# Nanobody variants against a TetR family regulator

The target is a TetR family transcriptional regulator from Alphaproteobacteria.

Target sequence: MGRPSFRYKIIESGMQTVHERGFAGTGLREITAAAGVAQGSFTNHFSSKEEFGVAILDHYFDRLREVIAATLQDQSRTPAARLYAYFDAITDLLEQSGWRFGCLAGNMSLEASETSERLRERLVEIFAEWTQPFADAVRETQAAGASSPDADPDEAGAALLEAWHGAMLRMKVDRSAAPLRRFRHIILPAIVGPAPA

Starting nanobody (VHH), numbered sequentially along the chain: EVQLVESGGGLVQTGGSLRLSCTASGSISRFLSMGWYRQVPGTQYELVAGIYFLLPPTYEDSVKGRFTISRDNAKNTLYLQMNSLKPEDTGMYYCAGRLSVDEPPSWGQGTQVTVSS

Co-folded model of the target and the binder:
Amino acid sequence: MGRPSFRYKIIESGMQTVHERGFAGTGLREITAAAGVAQGSFTNHFSSKEEFGVAILDHYFDRLREVIAATLQDQSRTPAARLYAYFDAITDLLEQSGWRFGCLAGNMSLEASETSERLRERLVEIFAEWTQPFADAVRETQAAGASSPDADPDEAGAALLEAWHGAMLRMKVDRSAAPLRRFRHIILPAIVGPAPA
Amino acid sequence: EVQLVESGGGLVQTGGSLRLSCTASGSISRFLSMGWYRQVPGTQYELVAGIYFLLPPTYEDSVKGRFTISRDNAKNTLYLQMNSLKPEDTGMYYCAGRLSVDEPPSWGQGTQVTVSS
Repeated sequence: MGRPSFRYKIIESGMQTVHERGFAGTGLREITAAAGVAQGSFTNHFSSKEEFGVAILDHYFDRLREVIAATLQDQSRTPAARLYAYFDAITDLLEQSGWRFGCLAGNMSLEASETSERLRERLVEIFAEWTQPFADAVRETQAAGASSPDADPDEAGAALLEAWHGAMLRMKVDRSAAPLRRFRHIILPAIVGPAPA
Repeated sequence: EVQLVESGGGLVQTGGSLRLSCTASGSISRFLSMGWYRQVPGTQYELVAGIYFLLPPTYEDSVKGRFTISRDNAKNTLYLQMNSLKPEDTGMYYCAGRLSVDEPPSWGQGTQVTVSS
């Protein structure tokens, strides 16, 4: 019978290393060493560092889809409550890690225009999919009368995700919750109304 | 309620290795965060290593490079690989996990690690 695949080990350990050190700053030897596999194992599973980069983004976003489903798509909550729940869930994780690292996809997007067209193109797709549940929740807050119906919900949803990534940029530099609190208390209510009781 | 059960502790000589296991009664892939804590009698609990749903693991400074936290979702098990053990690592080790932001963490009962000189 065949031996177990090391692909998952390479993705898991490699994703952690890239999250810590950046995509450009992480070599293939470092990836295989972190996974505890032989150097030749990488080429058995990935044809290039770019293919590996896409695989870790896909793996990361699969996990992010679980958070989206549990918060932004939780129909037992009001539309505004879904938005607050999403950002509160991520804030809790960031607090537990000490306000470090930020978002893997966000970090890699800062590198992509300078390192890989394929990664850039995949990130465009990921951000488009990621934005949609925010836009949907904003649209529903407008329909419920919780926020102004004048703003385009697709634009507002995109702006929320953009502002959140900006807040995390400052969070990482400051090692502080303060930028996330500014988003939570100033930006988010301005678009979707006050936090539910 | 998810129950967590630790195993793998024991007596080991300085420089030795142990692997602690924490098995969950439900899927560990649903935990937002999990971690290993330790307590030397008469002291406060300290976080030894944490593993998070969307973030890299973190380690207490004195164990960096010696300890590795990992999980195996198929086995519903969190691990702590402890290498180059020192007498200062002696203590009761606990597994903990949080399923959601709205719930308190679940804790195991602990497993003793004793490192002899």

All structures here are computed models, and all binding outcomes are predictions drawn from them rather than measurements.

## p.Tyr52Asn + p.Pro57Asp

This CDR2 variant was predicted to perform better than the starting design. Tyr52 had rested against target Gln96 and Ser97 and hydrogen-bonded to the Gln96 backbone. The shorter Asn52 bonded to Gln96 and to the backbone of target Leu93, suggesting that a compact amide suited this helix. Asp57 touched target Gln16, as proline had. This comparison could not separate the replacements, and both were carried into the reference, meaning the best design so far.

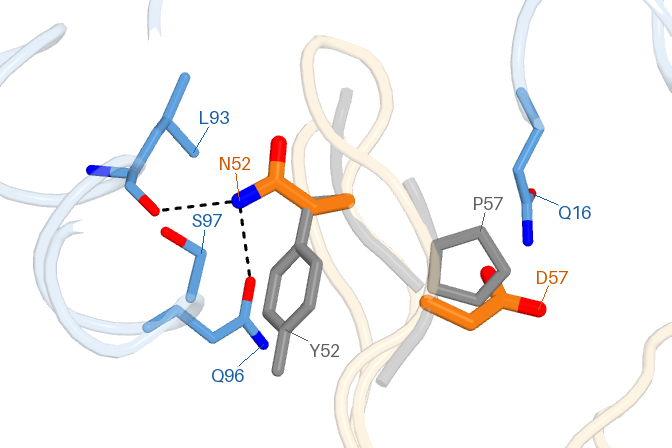
p.Tyr52Asn + p.Pro57Asp beside target Gln16, Leu93, Gln96 and Ser97, with old side chains in gray, new ones in orange and target residues in blue. These views use one predicted model apiece and draw its polar contacts as dashes; some don't hold up in repeat predictions, and the text doesn't count them.

## p.Phe53Glu

Grafting p.Phe53Glu onto the reference improved its predicted grip on the target. In CDR2, Phe53 had leaned on target Arg63 and Val67. Glu53 kept the backbone hydrogen bond to Arg63 and added a salt bridge to it, which probably outweighed the nearby negative charge of target Glu66. Elsewhere, binder Arg98 paired with target Asp92 and binder Arg71 no longer lay close to Arg63, though Asn52 lost its bond to the Leu93 backbone. Glu53 was retained.

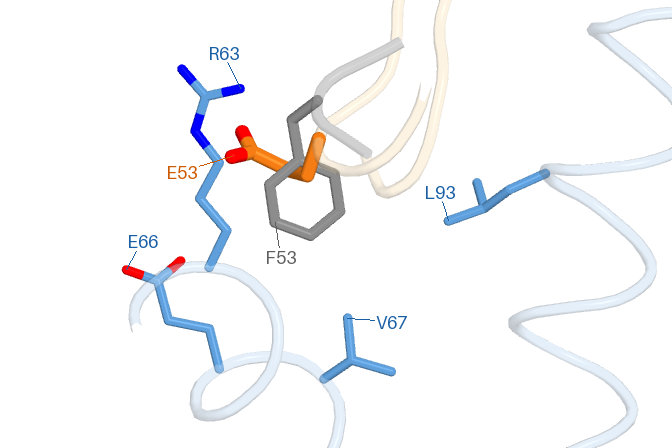
p.Phe53Glu with target Arg63, Glu66, Val67 and Leu93.

## p.Leu54Phe

The p.Leu54Phe variant showed much poorer predicted binding. Leu54, in CDR2, had nestled among target Tyr60, Arg63, Leu64 and Leu93. Phenylalanine kept those neighbors, reached Val67 and made a backbone hydrogen bond to target His19. However, the backbone bonds from binder Met34 to target Gln96 and from Glu53 to Arg63 disappeared. The larger ring may have fitted only by displacing the surrounding loops, and leucine stayed.

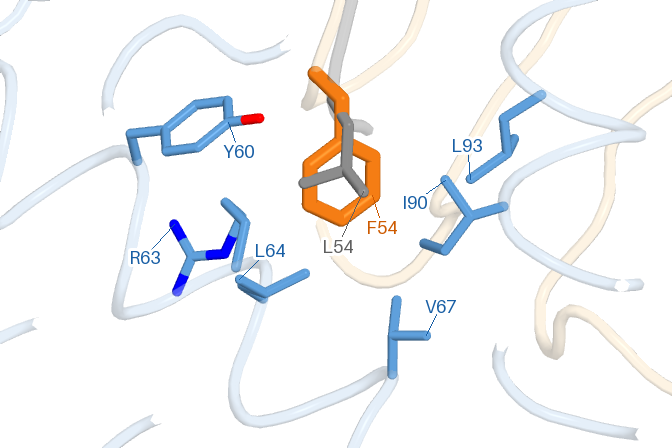
p.Leu54Phe among target Tyr60, Arg63, Leu64, Val67, Ile90 and Leu93.

## p.Leu54Ser

If tested, p.Leu54Ser would be expected to come out far behind the reference. No reliable binding arrangement emerged, so serine's contacts could not be assessed. A small polar side chain would presumably leave the largely hydrophobic space between target Tyr60, Leu64 and Leu93 unfilled.

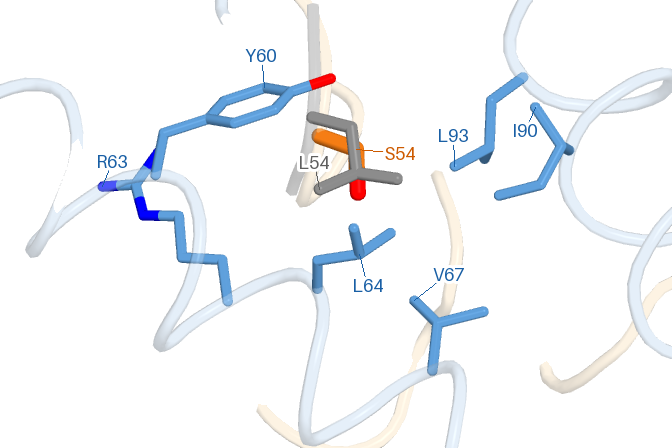
p.Leu54Ser laid onto the reference pose, with target Tyr60, Arg63, Leu64, Val67, Ile90 and Leu93.

## p.Thr58Asn + p.Val101Thr

With p.Thr58Asn + p.Val101Thr, recognition of the target was predicted to deteriorate. Asn58, in CDR2, preserved threonine's contact with target Ser97 and added a hydrogen bond to the Gln96 backbone. In CDR3, Val101 had covered target Ala85, Asp88 and Ala89, whereas Thr101 reached only Ala89. Exchanging a methyl for a hydroxyl beside these alanines may have cost more than the new bond returned, but neither replacement was tried alone. Both were dropped.

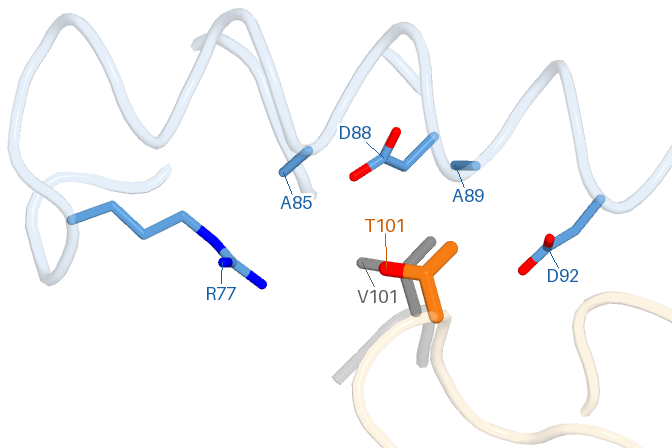
p.Val101Thr with target Arg77, Ala85, Asp88, Ala89 and Asp92.

## p.Met34Lys + p.Ile51Phe

The p.Met34Lys + p.Ile51Phe pair reduced predicted affinity for the target. Lys34, in CDR1, kept methionine's backbone hydrogen bond to target Gln96, and CDR2 position 51 only grazed Gln96 with either side chain. Binder Arg71 returned to the vicinity of the like-charged target Arg63, but the direct contacts did not explain the decline. Neither replacement was kept.

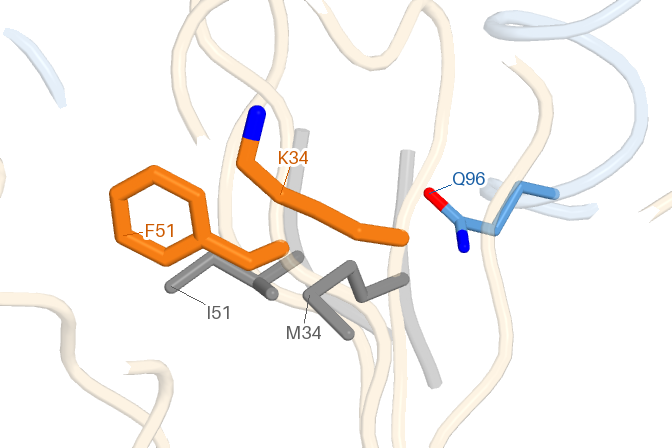
p.Met34Lys + p.Ile51Phe near target Gln96.

## p.Asn52Tyr

Against the target, the p.Asn52Tyr variant was predicted to perform far worse than the reference. Asn52 had sat against target Leu93 while hydrogen-bonding to Gln96, and with the original tyrosine restored the complex could not be modeled with confidence. This reversal isolated position 52 and suggested that asparagine had been the useful part of the first variant.

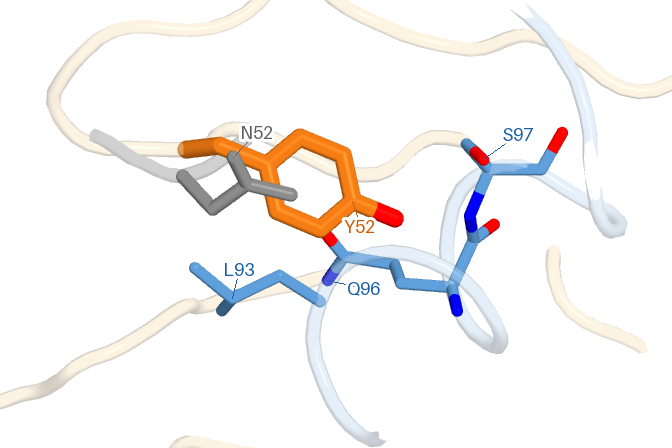
p.Asn52Tyr superimposed on the reference pose, with target Leu93, Gln96 and Ser97.

## p.Gly50Tyr + p.Asn52Asp

Introducing p.Gly50Tyr + p.Asn52Asp greatly loosened the predicted grip on the target. In CDR2, Gly50 had made only glancing contact with target Gln96, to which Asn52 was bonded. The variant gave no dependable model. Tyrosine could have crowded the site, or aspartate could have failed because it carries a charge and lacks asparagine's hydrogen-bond donor. The effects could not be separated, and the reference stood.

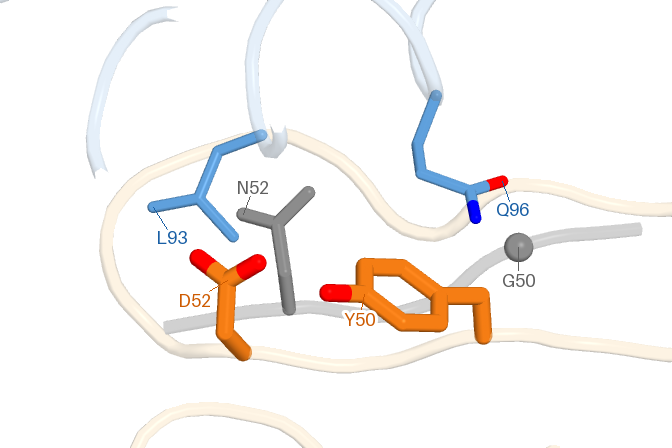
p.Gly50Tyr + p.Asn52Asp beside target Leu93 and Gln96.

## p.Ser33Leu

The p.Ser33Leu variant showed better predicted binding. Ser33, in CDR1, had scarcely reached target Leu93 and Gln96, while leucine settled against Asp92 and Leu93. Its neighbor Leu32 also gained contact with target Ala89 and Leu93, and Leu54 formed a backbone hydrogen bond to target His19. The longer nonpolar side chain probably extended the hydrophobic cover over Leu93. This variant became the reference.

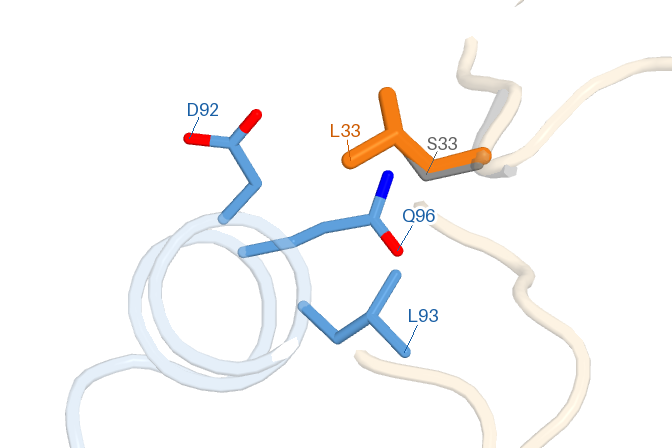
p.Ser33Leu with target Asp92, Leu93 and Gln96.

## p.Pro56Leu

In a test, p.Pro56Leu would be expected to fall far behind the reference. Pro56, in CDR2, had fitted against target His19, Glu20 and Phe101, and the leucine variant found no convincing placement. Proline both presents a compact surface and restricts the backbone, so a nonpolar side chain alone was apparently not enough.

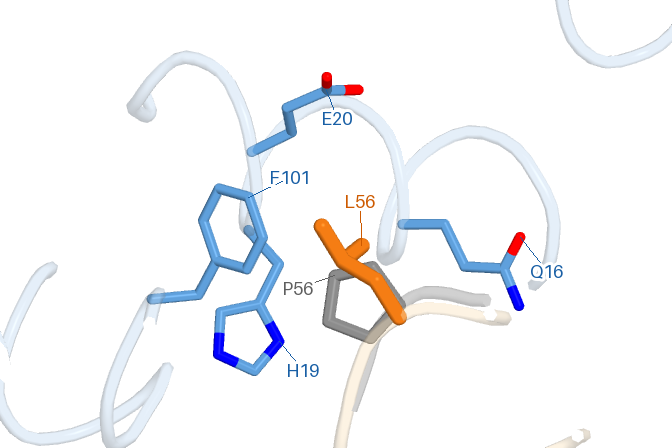
p.Pro56Leu near target Gln16, His19, Glu20 and Phe101.

## p.Asn52Tyr with Leu33 present

When p.Asn52Tyr was made on the updated reference, predicted recognition of the target deteriorated sharply. This time the contacts could be read: in place of asparagine's bond to target Gln96, tyrosine bonded to that residue's backbone and lay against it and Leu93. Meanwhile, Leu33 left target Asp92, and the backbone bonds from Met34 to Gln96 and from Leu54 to His19 were lost. The ring seemed to make its own contacts at its neighbors' expense, and Asn52 remained.

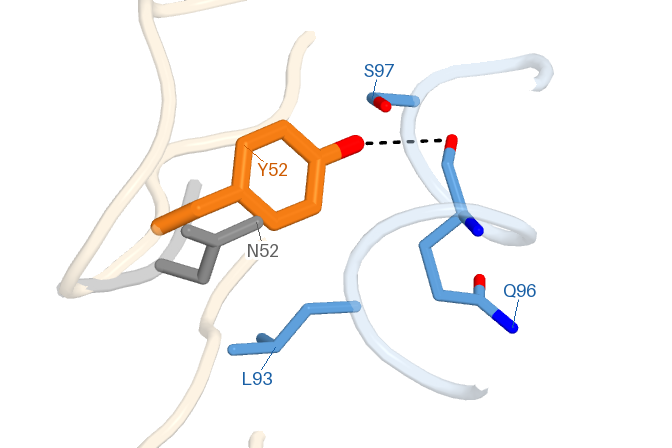
p.Asn52Tyr with target Leu93, Gln96 and Ser97.

## p.Pro56Gln

The p.Pro56Gln replacement greatly reduced predicted affinity for the target. Glutamine could in principle hydrogen-bond to target His19 or Glu20, but no trustworthy complex was obtained. With both a polar and a nonpolar replacement faring badly, proline's shape or its hold on the CDR2 backbone was the likelier requirement.

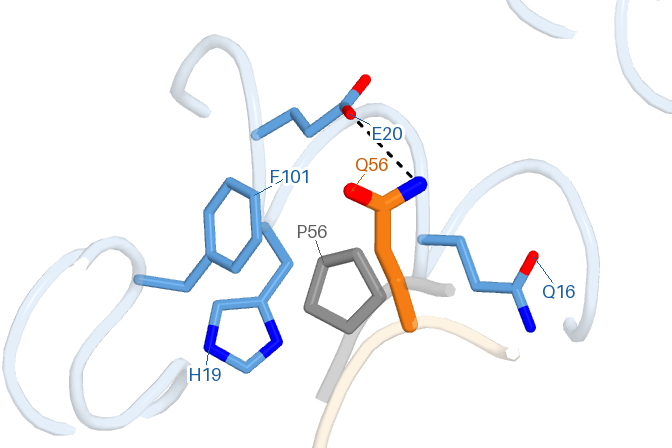
p.Pro56Gln near target Gln16, His19, Glu20 and Phe101.

## p.Asp57Pro

Against the target, the p.Asp57Pro variant was predicted to perform about on par with the reference. Asp57 had hydrogen-bonded to target Gln16 through its backbone, and the restored proline simply rested against that residue. Binder Lys64 also came near the like-charged target Arg100. Position 57 appeared to tolerate either residue, further pointing to Asn52 as the source of the first gain. Asp57 stayed.

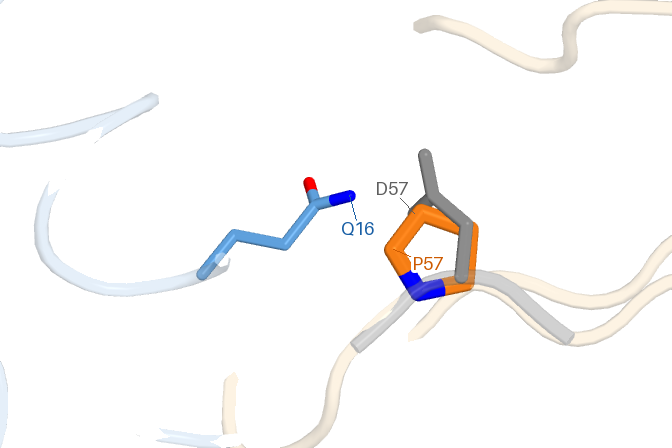
p.Asp57Pro beside target Gln16.

## p.Leu32Arg

Placing p.Leu32Arg in the reference loosened its predicted grip on the target. Leu32, in CDR1, had lain across target Ala89 and Leu93. Arginine merely brushed Leu93 and formed no salt bridge with nearby target Asp92, while binder Lys64 again approached target Arg100. Nonpolar contact was apparently surrendered without any compensating charge pair, and leucine was kept.

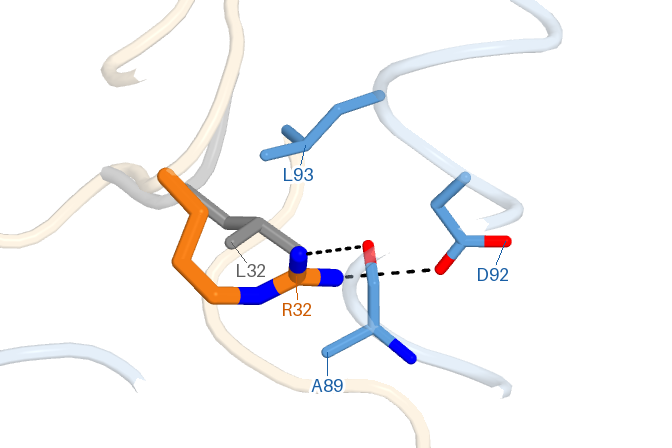
p.Leu32Arg with target Ala89, Asp92 and Leu93.

## p.Leu54Tyr

The p.Leu54Tyr variant showed poorer predicted binding. Tyrosine retained leucine's contact with target Leu93 but lost Tyr60, Arg63, Leu64 and the backbone bond to His19. Binder Asp57 also lost its bond to target Gln16. Together with the phenylalanine and serine results, this suggested a site matched to leucine's size and branched shape. The reference was unchanged.

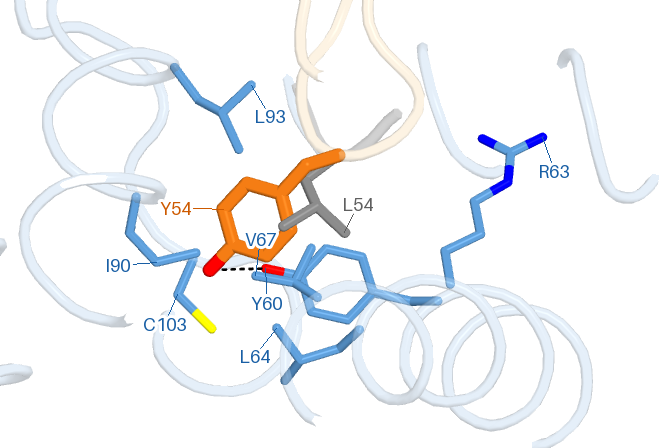
p.Leu54Tyr among target Tyr60, Arg63, Leu64, Val67, Ile90, Leu93 and Cys103.

## The resulting design

The best design carried p.Ser33Leu + p.Tyr52Asn + p.Phe53Glu + p.Pro57Asp. Its interface was modeled with confidence, and it was predicted to bind far better than the starting nanobody.

Final sequence: EVQLVESGGGLVQTGGSLRLSCTASGSISRFLLMGWYRQVPGTQYELVAGINELLPDTYEDSVKGRFTISRDNAKNTLYLQMNSLKPEDTGMYYCAGRLSVDEPPSWGQGTQVTVSS

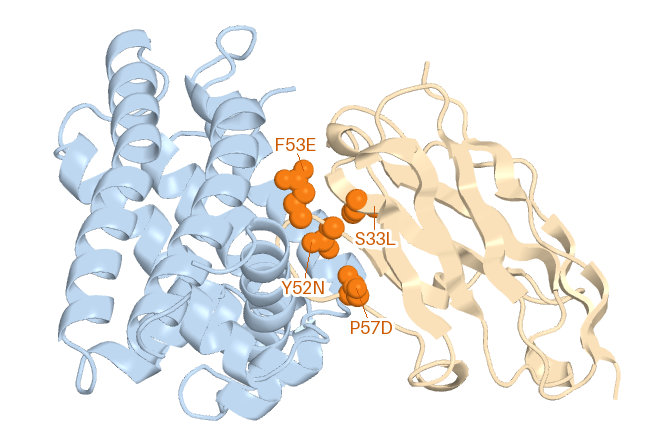
The whole final complex, with the target in pale blue, the binder in pale orange and side chains that differ from the start as orange spheres.

## What the target wants from a binder

The predictions favored close nonpolar cover around target Leu93, supplied by binder leucines 32, 33, 54 and 55, the last of which was never varied. Position 54 did best with leucine, which also reached target Tyr60, Arg63 and Leu64. Position 52 favored asparagine, bonded to target Gln96, and position 56 favored proline, set against target His19, Glu20 and Phe101.

Glutamate was preferred to phenylalanine at binder position 53, although the final model showed close contact and a backbone bond with target Arg63 rather than the earlier salt bridge. Position 57 accepted aspartate or proline. In CDR3, Val101 covered target Ala85, Asp88 and Ala89, while Arg98 and Asp102 formed salt bridges with target Asp92 and Arg77, respectively; none of these was varied on its own.

The predictions argued against tyrosine at binder position 52, aromatic rings or serine at 54, leucine or glutamine at 56, and arginine at 32. Extra contacts at a replaced residue were a poor guide when neighboring backbone hydrogen bonds disappeared with them.